Researcher: One leucine in the N-terminal helix of this PepSY domain-containing protein meets two heavy-chain loops of our antibody Fv at once.

The target is: MKNLRKTLLATALIGAVTFGALGTAYADSLKDTAIFEQASISAQQAMDQAKSKFDGKVIEVELKHKKDNLYYEVKLLKDSETQEFKIDAKTGDVLGSKSEQKAEHAEKRQRLQQEVKISLTQAMDIAQQQTGGKIKEIEFKVKKDRPQYQVKMIVNGKIEKLRLDANTGERF

The starting design is: VH: QITLKESGPTLVKPTQTLTLTCTFSGFSLTIPGTAVSWIRQPPGKALEWLALITWQDEKDNNPSLKSRLTVTKDTSKNQVVLTMTNMDPVDTATYYCARIGVGYALDYWGQGTLVTVSS VL: DIQMTQSPSSLSTSVGDRVTITCRASQGVNYDLAWYQQKPGKAPKLLIYEAASKASGVASRFSGSGSGTDFTFTISSLQPEDVATYFCQQYLNLPLTFGQGTKLEIK

Modelled complex:
Amino acid sequence: MKNLRKTLLATALIGAVTFGALGTAYADSLKDTAIFEQASISAQQAMDQAKSKFDGKVIEVELKHKKDNLYYEVKLLKDSETQEFKIDAKTGDVLGSKSEQKAEHAEKRQRLQQEVKISLTQAMDIAQQQTGGKIKEIEFKVKKDRPQYQVKMIVNGKIEKLRLDANTGERF
Amino acid sequence: QITLKESGPTLVKPTQTLTLTCTFSGFSLTIPGTAVSWIRQPPGKALEWLALITWQDEKDNNPSLKSRLTVTKDTSKNQVVLTMTNMDPVDTATYYCARIGVGYALDYWGQGTLVTVSS
Amino acid sequence: DIQMTQSPSSLSTSVGDRVTITCRASQGVNYDLAWYQQKPGKAPKLLIYEAASKASGVASRFSGSGSGTDFTFTISSLQPEDVATYFCQQYLNLPLTFGQGTKLEIK
């Protein structure tokens, strides 16, 4: 039997050729967002890789660049245990993981996230459809008793922020 | 906003080849993790998954029908085409196309098209 | 292939009642389990995915729970518009497979 996620996320050698930028502060600004566009796998693919290692609910995904590494940080929660995975943004390989016991706040957050109508995965789809960009960061939060997804998108070389209501999917 | 619609013949004779087209809007089959799937339902019976085609052109067919099914896509037209050979009266069913979206469930379905296989 | 077995096959109950439908997978499917509602003559509509997550626009009376091989779908207070056939479906592995359905009626 074939795994659906592996079929949906089959690795292809996409021609993600990076061309260097030259210049000063302007080039440095373009370089910052351009490096994130070098990701060959999506936030969803990174989530799926992490979920294959830890049977939990994803609460946060962020694309990061540190030193010479471009990677996704994926945080998952099951009961009171939080697992964080670093997933290579070009290969999908697991670069590392760490765990943390967080009692009450983690369980409450997980319970609230299970009760919302829009999943983190659906929220990513909504954000991509509305902006045409790539996910830089997405996190489930409850602020002022309003469950929401806070999203950062890479759109045309710039970071665009949006908030989506976790029950309606509407941008507010 | 996301819609899918099946089109093709509603009456097919035994041994003929069925060709169905799924035309969709509100998303592109270029979005990572996305696929279009074909499902059928004989009158009064359970749903049966037929095939899918992914954003990367990966394909998979139900093993019970594998040699009879071909699925292709035209991303620029937002279309997916199912071809099913050697039709038989037992293949009479409503045929659906549906999206596998970011949640990997079949989150949006077309209205379906009834295909009757009869002399 | 992963076989999905629903129980019961049909159910007749009253408006306001709690409805429980179960689904068993022949192999573990983690949380990759969806529930669909299909009204006569209509396409299925996704209600629940990831075992317990509600799809967009789905009423609060619908819920799901479980993991692995055993899953439960619940309607907390049956409404007249909930008359339909309900299907579970696993999406961990290909071929995607559906339960045989549970026909829900009001007596």

How does the Fv sit around that leucine?

Modeller: Target Leu8 lies against VH Thr54, Ile100 and Tyr104, and its backbone hydrogen-bonds to VH Trp55. Nearby, target Lys2 forms a salt bridge with VH Asp60, and target Arg5 with VL Asp32. Numbering is sequential along each chain, not by an antibody scheme. All structures and outcomes here are predictions, unchecked by experiment.

Researcher: I only have budget for variants that improve binding. Does VH T54M + VH G103S + VL N93D qualify?

Modeller: It doesn't; predicted binding goes down. Originally VH Thr54 rests on target Thr7 and Leu8, VL Asn93 on target Met1 and Lys2, and VH Gly103 has no lasting contact. The variant cannot be placed reliably, so contacts don't identify a culprit.

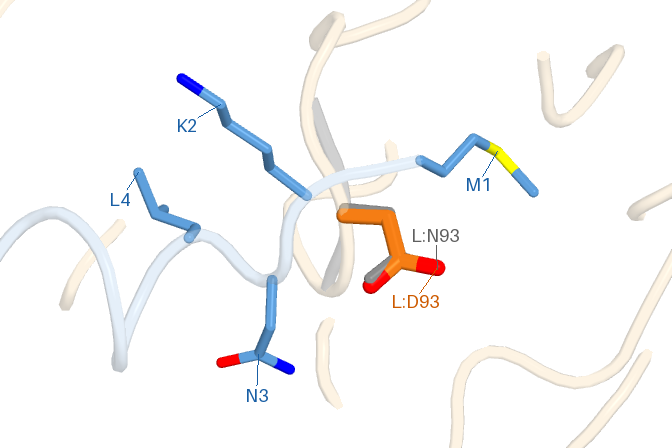
VL N93D laid onto the earlier pose beside target Met1 to Leu4, with the old side chain gray, the new one orange and target residues blue. Here and below, any dashes link polar atoms that lie close in one sampled model; the discussion ignores those that don't recur across predictions.

Researcher: How is binding affected by VH P32I + VH G33L?

Modeller: Positively, in the prediction, making this the best design so far. VH Pro32 has no stable contact, and VH Gly33 only grazes target Leu8 and Leu9. Now VH Leu33 nestles against both, and both new side chains reach target Ile126, plausibly covering a hydrophobic patch. The pose also shifts: VH Ile100 leaves target Leu8, the VH Gly103 backbone bonds to target Gln122, and VL Tyr31 meets target Asp48 and Lys51. Neither substitution earns sole credit.

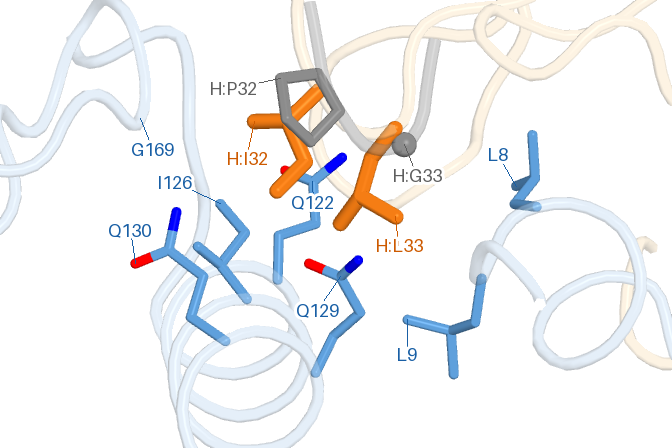
VH P32I + VH G33L near target Leu8, Leu9 and Ile126, with the old binder laid onto the new pose.

Researcher: Is VH I31T bad news for binding?

Modeller: No, good news: predicted binding rises, and the substitution is kept. Both side chains merely brush target Thr168. A smaller, polar residue may suit this edge, but the contacts don't explain the gain.

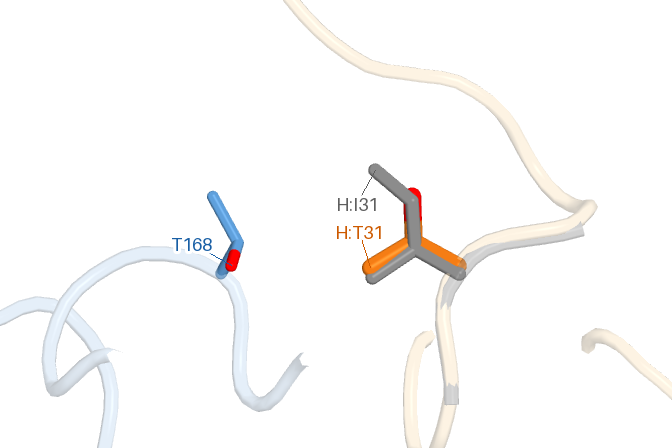
VH I31T beside target Thr168.

Researcher: Should VH Y104H + VL Y91I be avoided?

Modeller: Yes, predicted binding drops steeply. VH Tyr104 lies against target Arg5, Leu8 and Gln122 and hydrogen-bonds to Asp125, while VL Tyr91 touches target Leu4. No dependable pose emerges afterwards. Histidine may be too short to do tyrosine's job, though the two substitutions aren't separated.

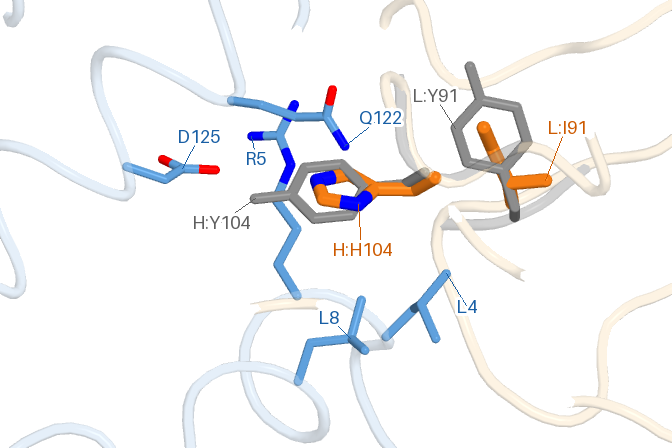
VH Y104H + VL Y91I laid onto the earlier pose, with target Leu4, Arg5, Leu8, Gln122 and Asp125.

Researcher: Is it correct to say that VH G101R + VH Y104T outperforms the best design so far?

Modeller: No, it is predicted to underperform badly, with no trustworthy pose. The VH Gly101 backbone normally bonds to target Gln122, where arginine may not fit, and threonine lacks the ring and reach of VH Tyr104. Either could be responsible.

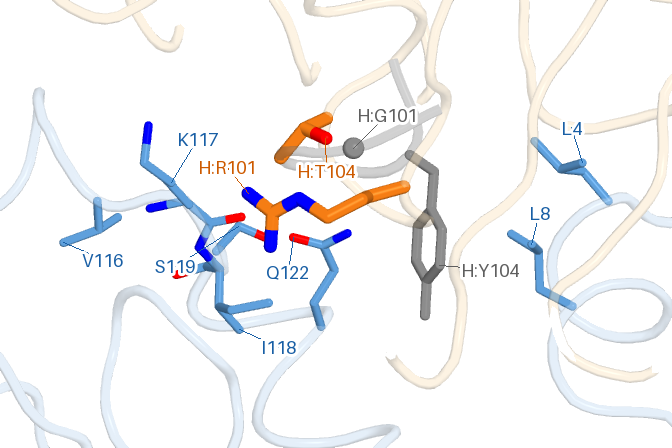
VH G101R + VH Y104T laid onto the earlier pose, near target Leu8, Lys117 and Gln122.

Researcher: Tell me if VL K54H compromises binding.

Modeller: Yes, modelled binding is compromised. The lysine rests against target Gln114, which histidine only skims. VL Ser56 also loses target Glu115, and VL Val58 its backbone bond to target Gln114. A rigid ring may fit here less well than lysine's flexible aliphatic stem.

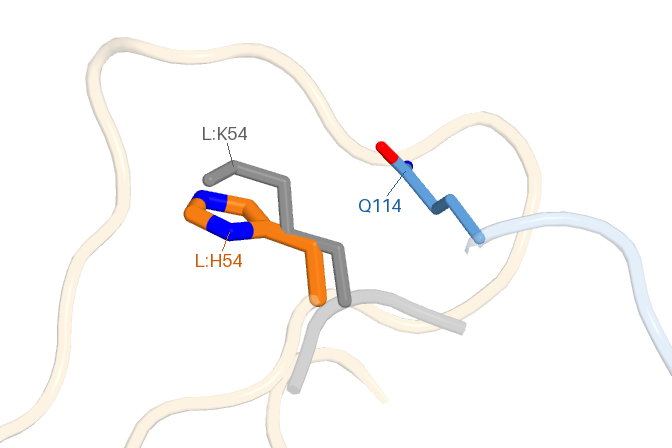
VL K54H beside target Gln114.

Researcher: Does VL D32R qualify for my budget?

Modeller: It doesn't; computed binding goes down. In the best design so far, VL Asp32 contacts target Arg5 only lightly, but their charges are complementary. Arginine puts two positive charges together, and VH Tyr104 loses its contact with target Arg5. Repulsion is the likely cause.

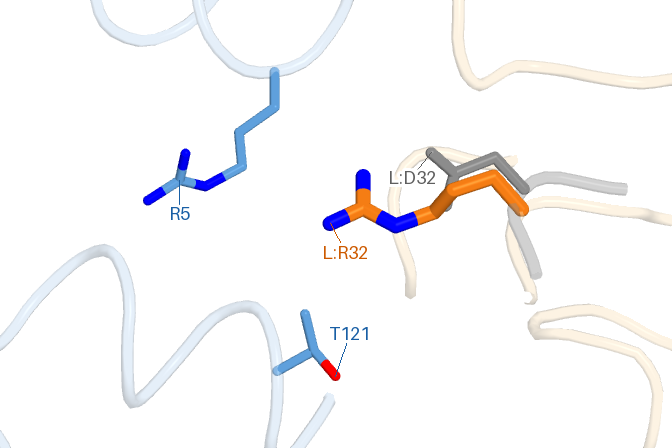
VL D32R with target Arg5 and Thr121.

Researcher: How does VL E50S + VL A55H affect binding?

Modeller: Very negatively, by prediction. The hydrogen bonds from VL Glu50 to target Ser119 and from the VL Ala55 backbone to target Gln114 disappear. Serine just grazes target Asp48 and Lys51, and histidine finds no steady partner. VH Gly101 and Gly103 also lose target Gln122, suggesting that this VL loop helps position the neighbouring VH loop.

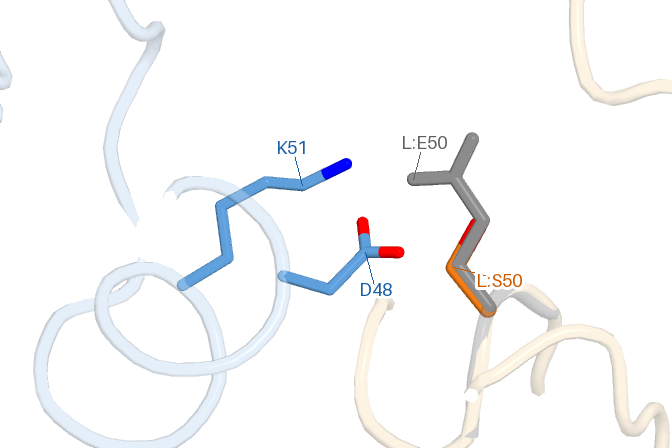
VL E50S near target Asp48 and Lys51, with the old binder laid onto the new pose.

Researcher: Frankly, is VH L33K + VL L92Y bad news?

Modeller: Yes, predicted binding suffers greatly. Beforehand, VH Leu33 sits among target Leu8, Leu9, Gln122 and Ile126, and the VL Leu92 backbone bonds to target Asn3 and Leu4. Afterwards the pose is uncertain. A charge in that largely hydrophobic patch is probably costly, but the bulky tyrosine could contribute.

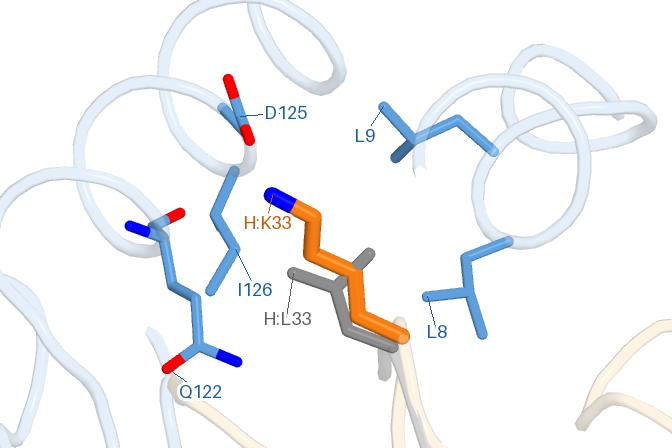
VH L33K laid onto the earlier pose, among target Leu8, Leu9, Gln122, Asp125 and Ile126.

Researcher: Should I avoid VH G103Q?

Modeller: Yes, expected binding drops sharply. The glycine's backbone bond to target Gln122 gives way to glancing contacts with target Ser119 and Gln122. VH Gly101 loses its bond to target Gln122 too, as does VL Glu50 to target Ser119. Since this substitution comes alone, it suggests the loop needs glycine's small size or backbone freedom.

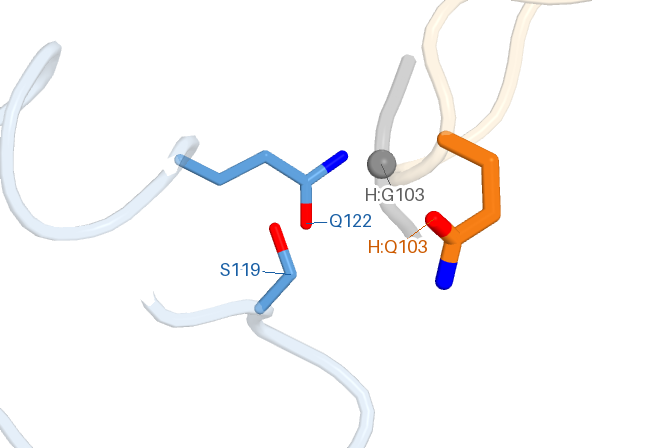
VH G103Q beside target Ser119 and Gln122.

Researcher: Is it fair to say that VH T54L + VH G103Y outperforms the best design so far?

Modeller: No, it underperforms by a wide predicted margin. No reliable pose remains to show VH position 54 on target Thr7 and Leu8, or VH position 103 bonded to target Gln122. That fits a need for glycine, although the leucine may also interfere.

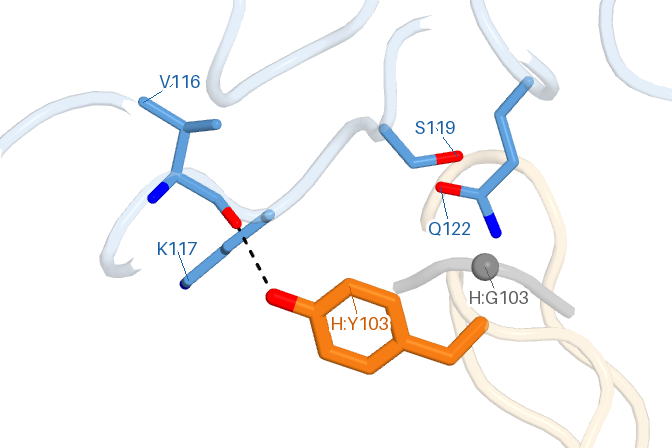
VH G103Y with target Val116, Lys117, Ser119 and Gln122.

Researcher: Tell me whether VH L33G + VL K54L + VL Y91T compromises binding.

Modeller: It doesn't; predicted binding strengthens, and all three are carried forward. Back as glycine, VH position 33 only brushes target Leu8 and Leu9. VL Thr91 retains little of tyrosine's contact with target Leu4, and VL Leu92 loses its bond to target Asn3. However, VL Leu54 keeps the contact with target Gln114, VH Thr31 settles against target Thr168 and Glu170, and VH Ile32 reaches target Gln130. Less bulk may let that VH loop seat better, but no single substitution can be credited.

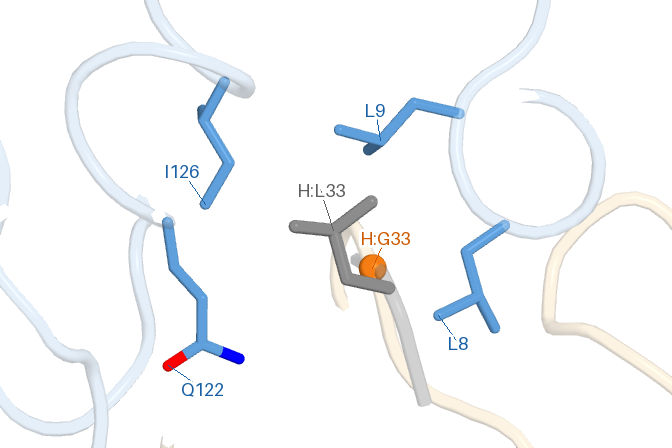
VH L33G with target Leu8, Leu9, Gln122 and Ile126.

Researcher: Does VH V102Q + VH Y104L + VL S56N earn a place in the budget?

Modeller: It doesn't; predicted binding falls a long way. VH Val102 lies against target Lys117 and Ile118, and VL Ser56 bonds to target Glu115, whereas neither replacement holds a contact. VH Leu104 keeps only target Arg5 of the tyrosine's partners, and the pose shifts. The damage may be shared.

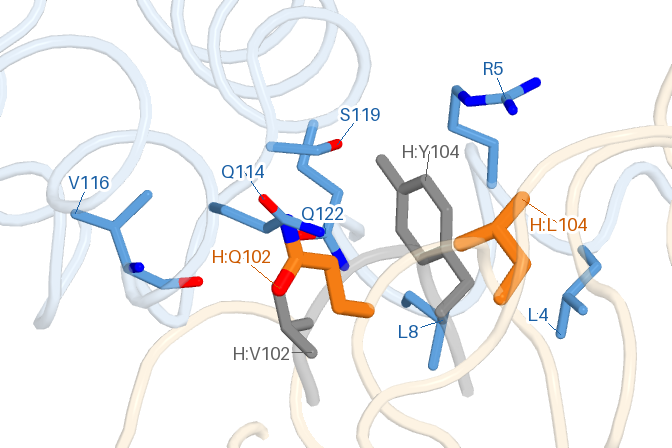
VH V102Q + VH Y104L near target Arg5, Leu8, Val116 and Gln122.

Researcher: How is binding affected by VH A35L + VH W55L?

Modeller: Negatively, and the computed loss is large. VH Leu35 touches target Leu8 more fully than alanine does, but VH Leu55 loses tryptophan's hydrogen bond to that residue's backbone, and VH Thr54 loses target Thr7. Leucine has no side-chain donor, which may matter, as might crowding at VH position 35.

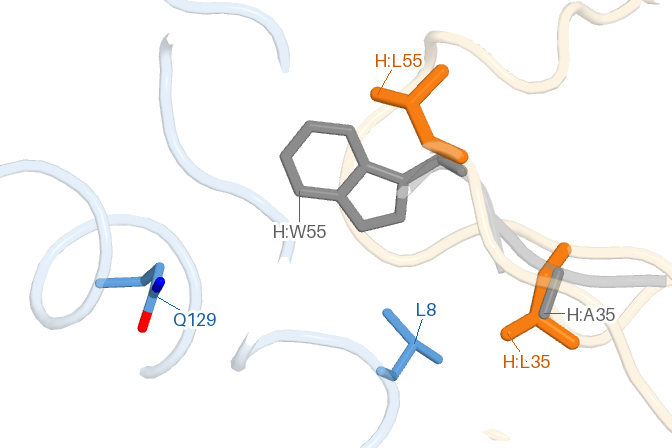
VH A35L + VH W55L with target Leu8 and Gln129.

Researcher: Is VH Y104P bad news for binding?

Modeller: Yes, modelled binding suffers severely. Proline touches target Leu4, Arg5 and Leu8 but gives up Gln122 and the bond to Asp125. Despite some new contacts elsewhere, VH Thr31 loses target Thr168 and Glu170. Tyrosine probably matters because it spans two target helices, though proline may also distort the loop.

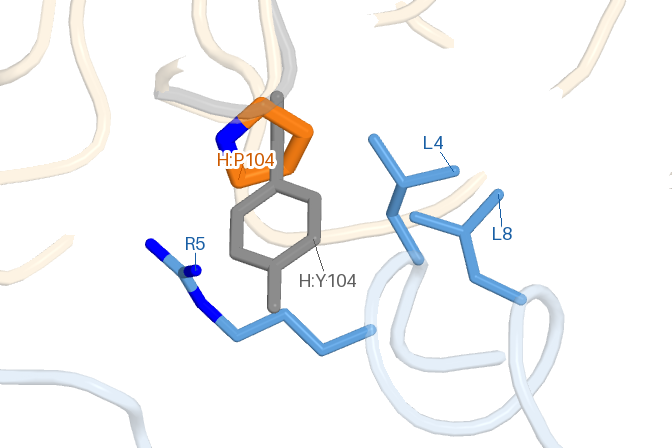
VH Y104P near target Leu4, Arg5 and Leu8, with the old binder laid onto the new pose.

Researcher: Should VH D57N be avoided?

Modeller: Not necessarily; it is predicted to be about neutral, and isn't carried forward. Neither side chain holds a target contact. Neighbouring VH Gln56 simply moves its hydrogen bond from the backbone of target Ala10 to that of Thr11.

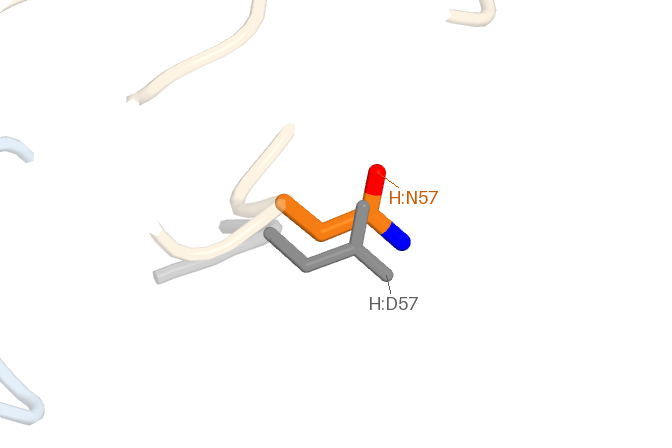
VH D57N, with no target residue close enough to be drawn.

Researcher: Which design is best overall?

Modeller: The one carrying VH I31T + VH P32I + VL K54L + VL Y91T. It is predicted to bind far better than the start, with a confidently modelled interface.

Its sequence is: VH: QITLKESGPTLVKPTQTLTLTCTFSGFSLTTIGTAVSWIRQPPGKALEWLALITWQDEKDNNPSLKSRLTVTKDTSKNQVVLTMTNMDPVDTATYYCARIGVGYALDYWGQGTLVTVSS VL: DIQMTQSPSSLSTSVGDRVTITCRASQGVNYDLAWYQQKPGKAPKLLIYEAASLASGVASRFSGSGSGTDFTFTISSLQPEDVATYFCQQTLNLPLTFGQGTKLEIK

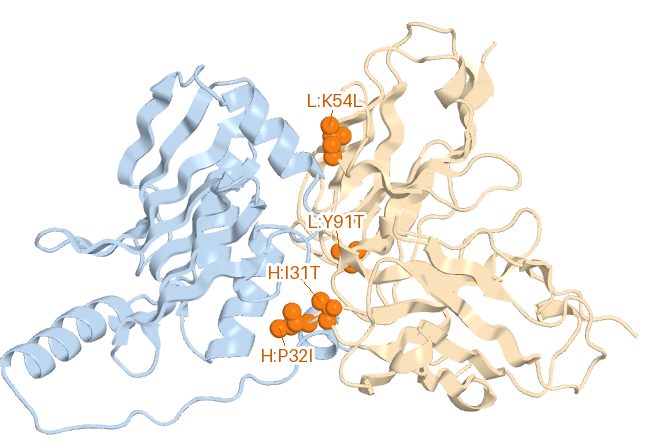
The final complex, with the target pale blue, the binder pale orange and side chains that differ from the start as orange spheres.

Researcher: What does this target want from a binder?

Modeller: At the centre, the predictions favor tyrosine at VH 104, linking target Leu8 to Asp125, and glycines at VH 101 and 103, whose backbones bond to target Gln122. With less direct evidence, they favor hydrophobic VH Ile32 on target Leu9 and Ile126, VH Val102 on target Lys117 and Ile118, and compact VH Thr54 and the donor VH Trp55 at target Leu8.

Around that core, they favor small, polar VH Thr31, an aliphatic side chain at VL 54, and acidic VL Asp32 facing target Arg5. VL Glu50 and Ser56 supply hydrogen bonds, while VL residues 92 to 94 hold the target's N-terminus. The predictions argue against positive charge beside target Arg5, histidine at VL 54, replacing the central tyrosine, and adding bulk at those two glycines.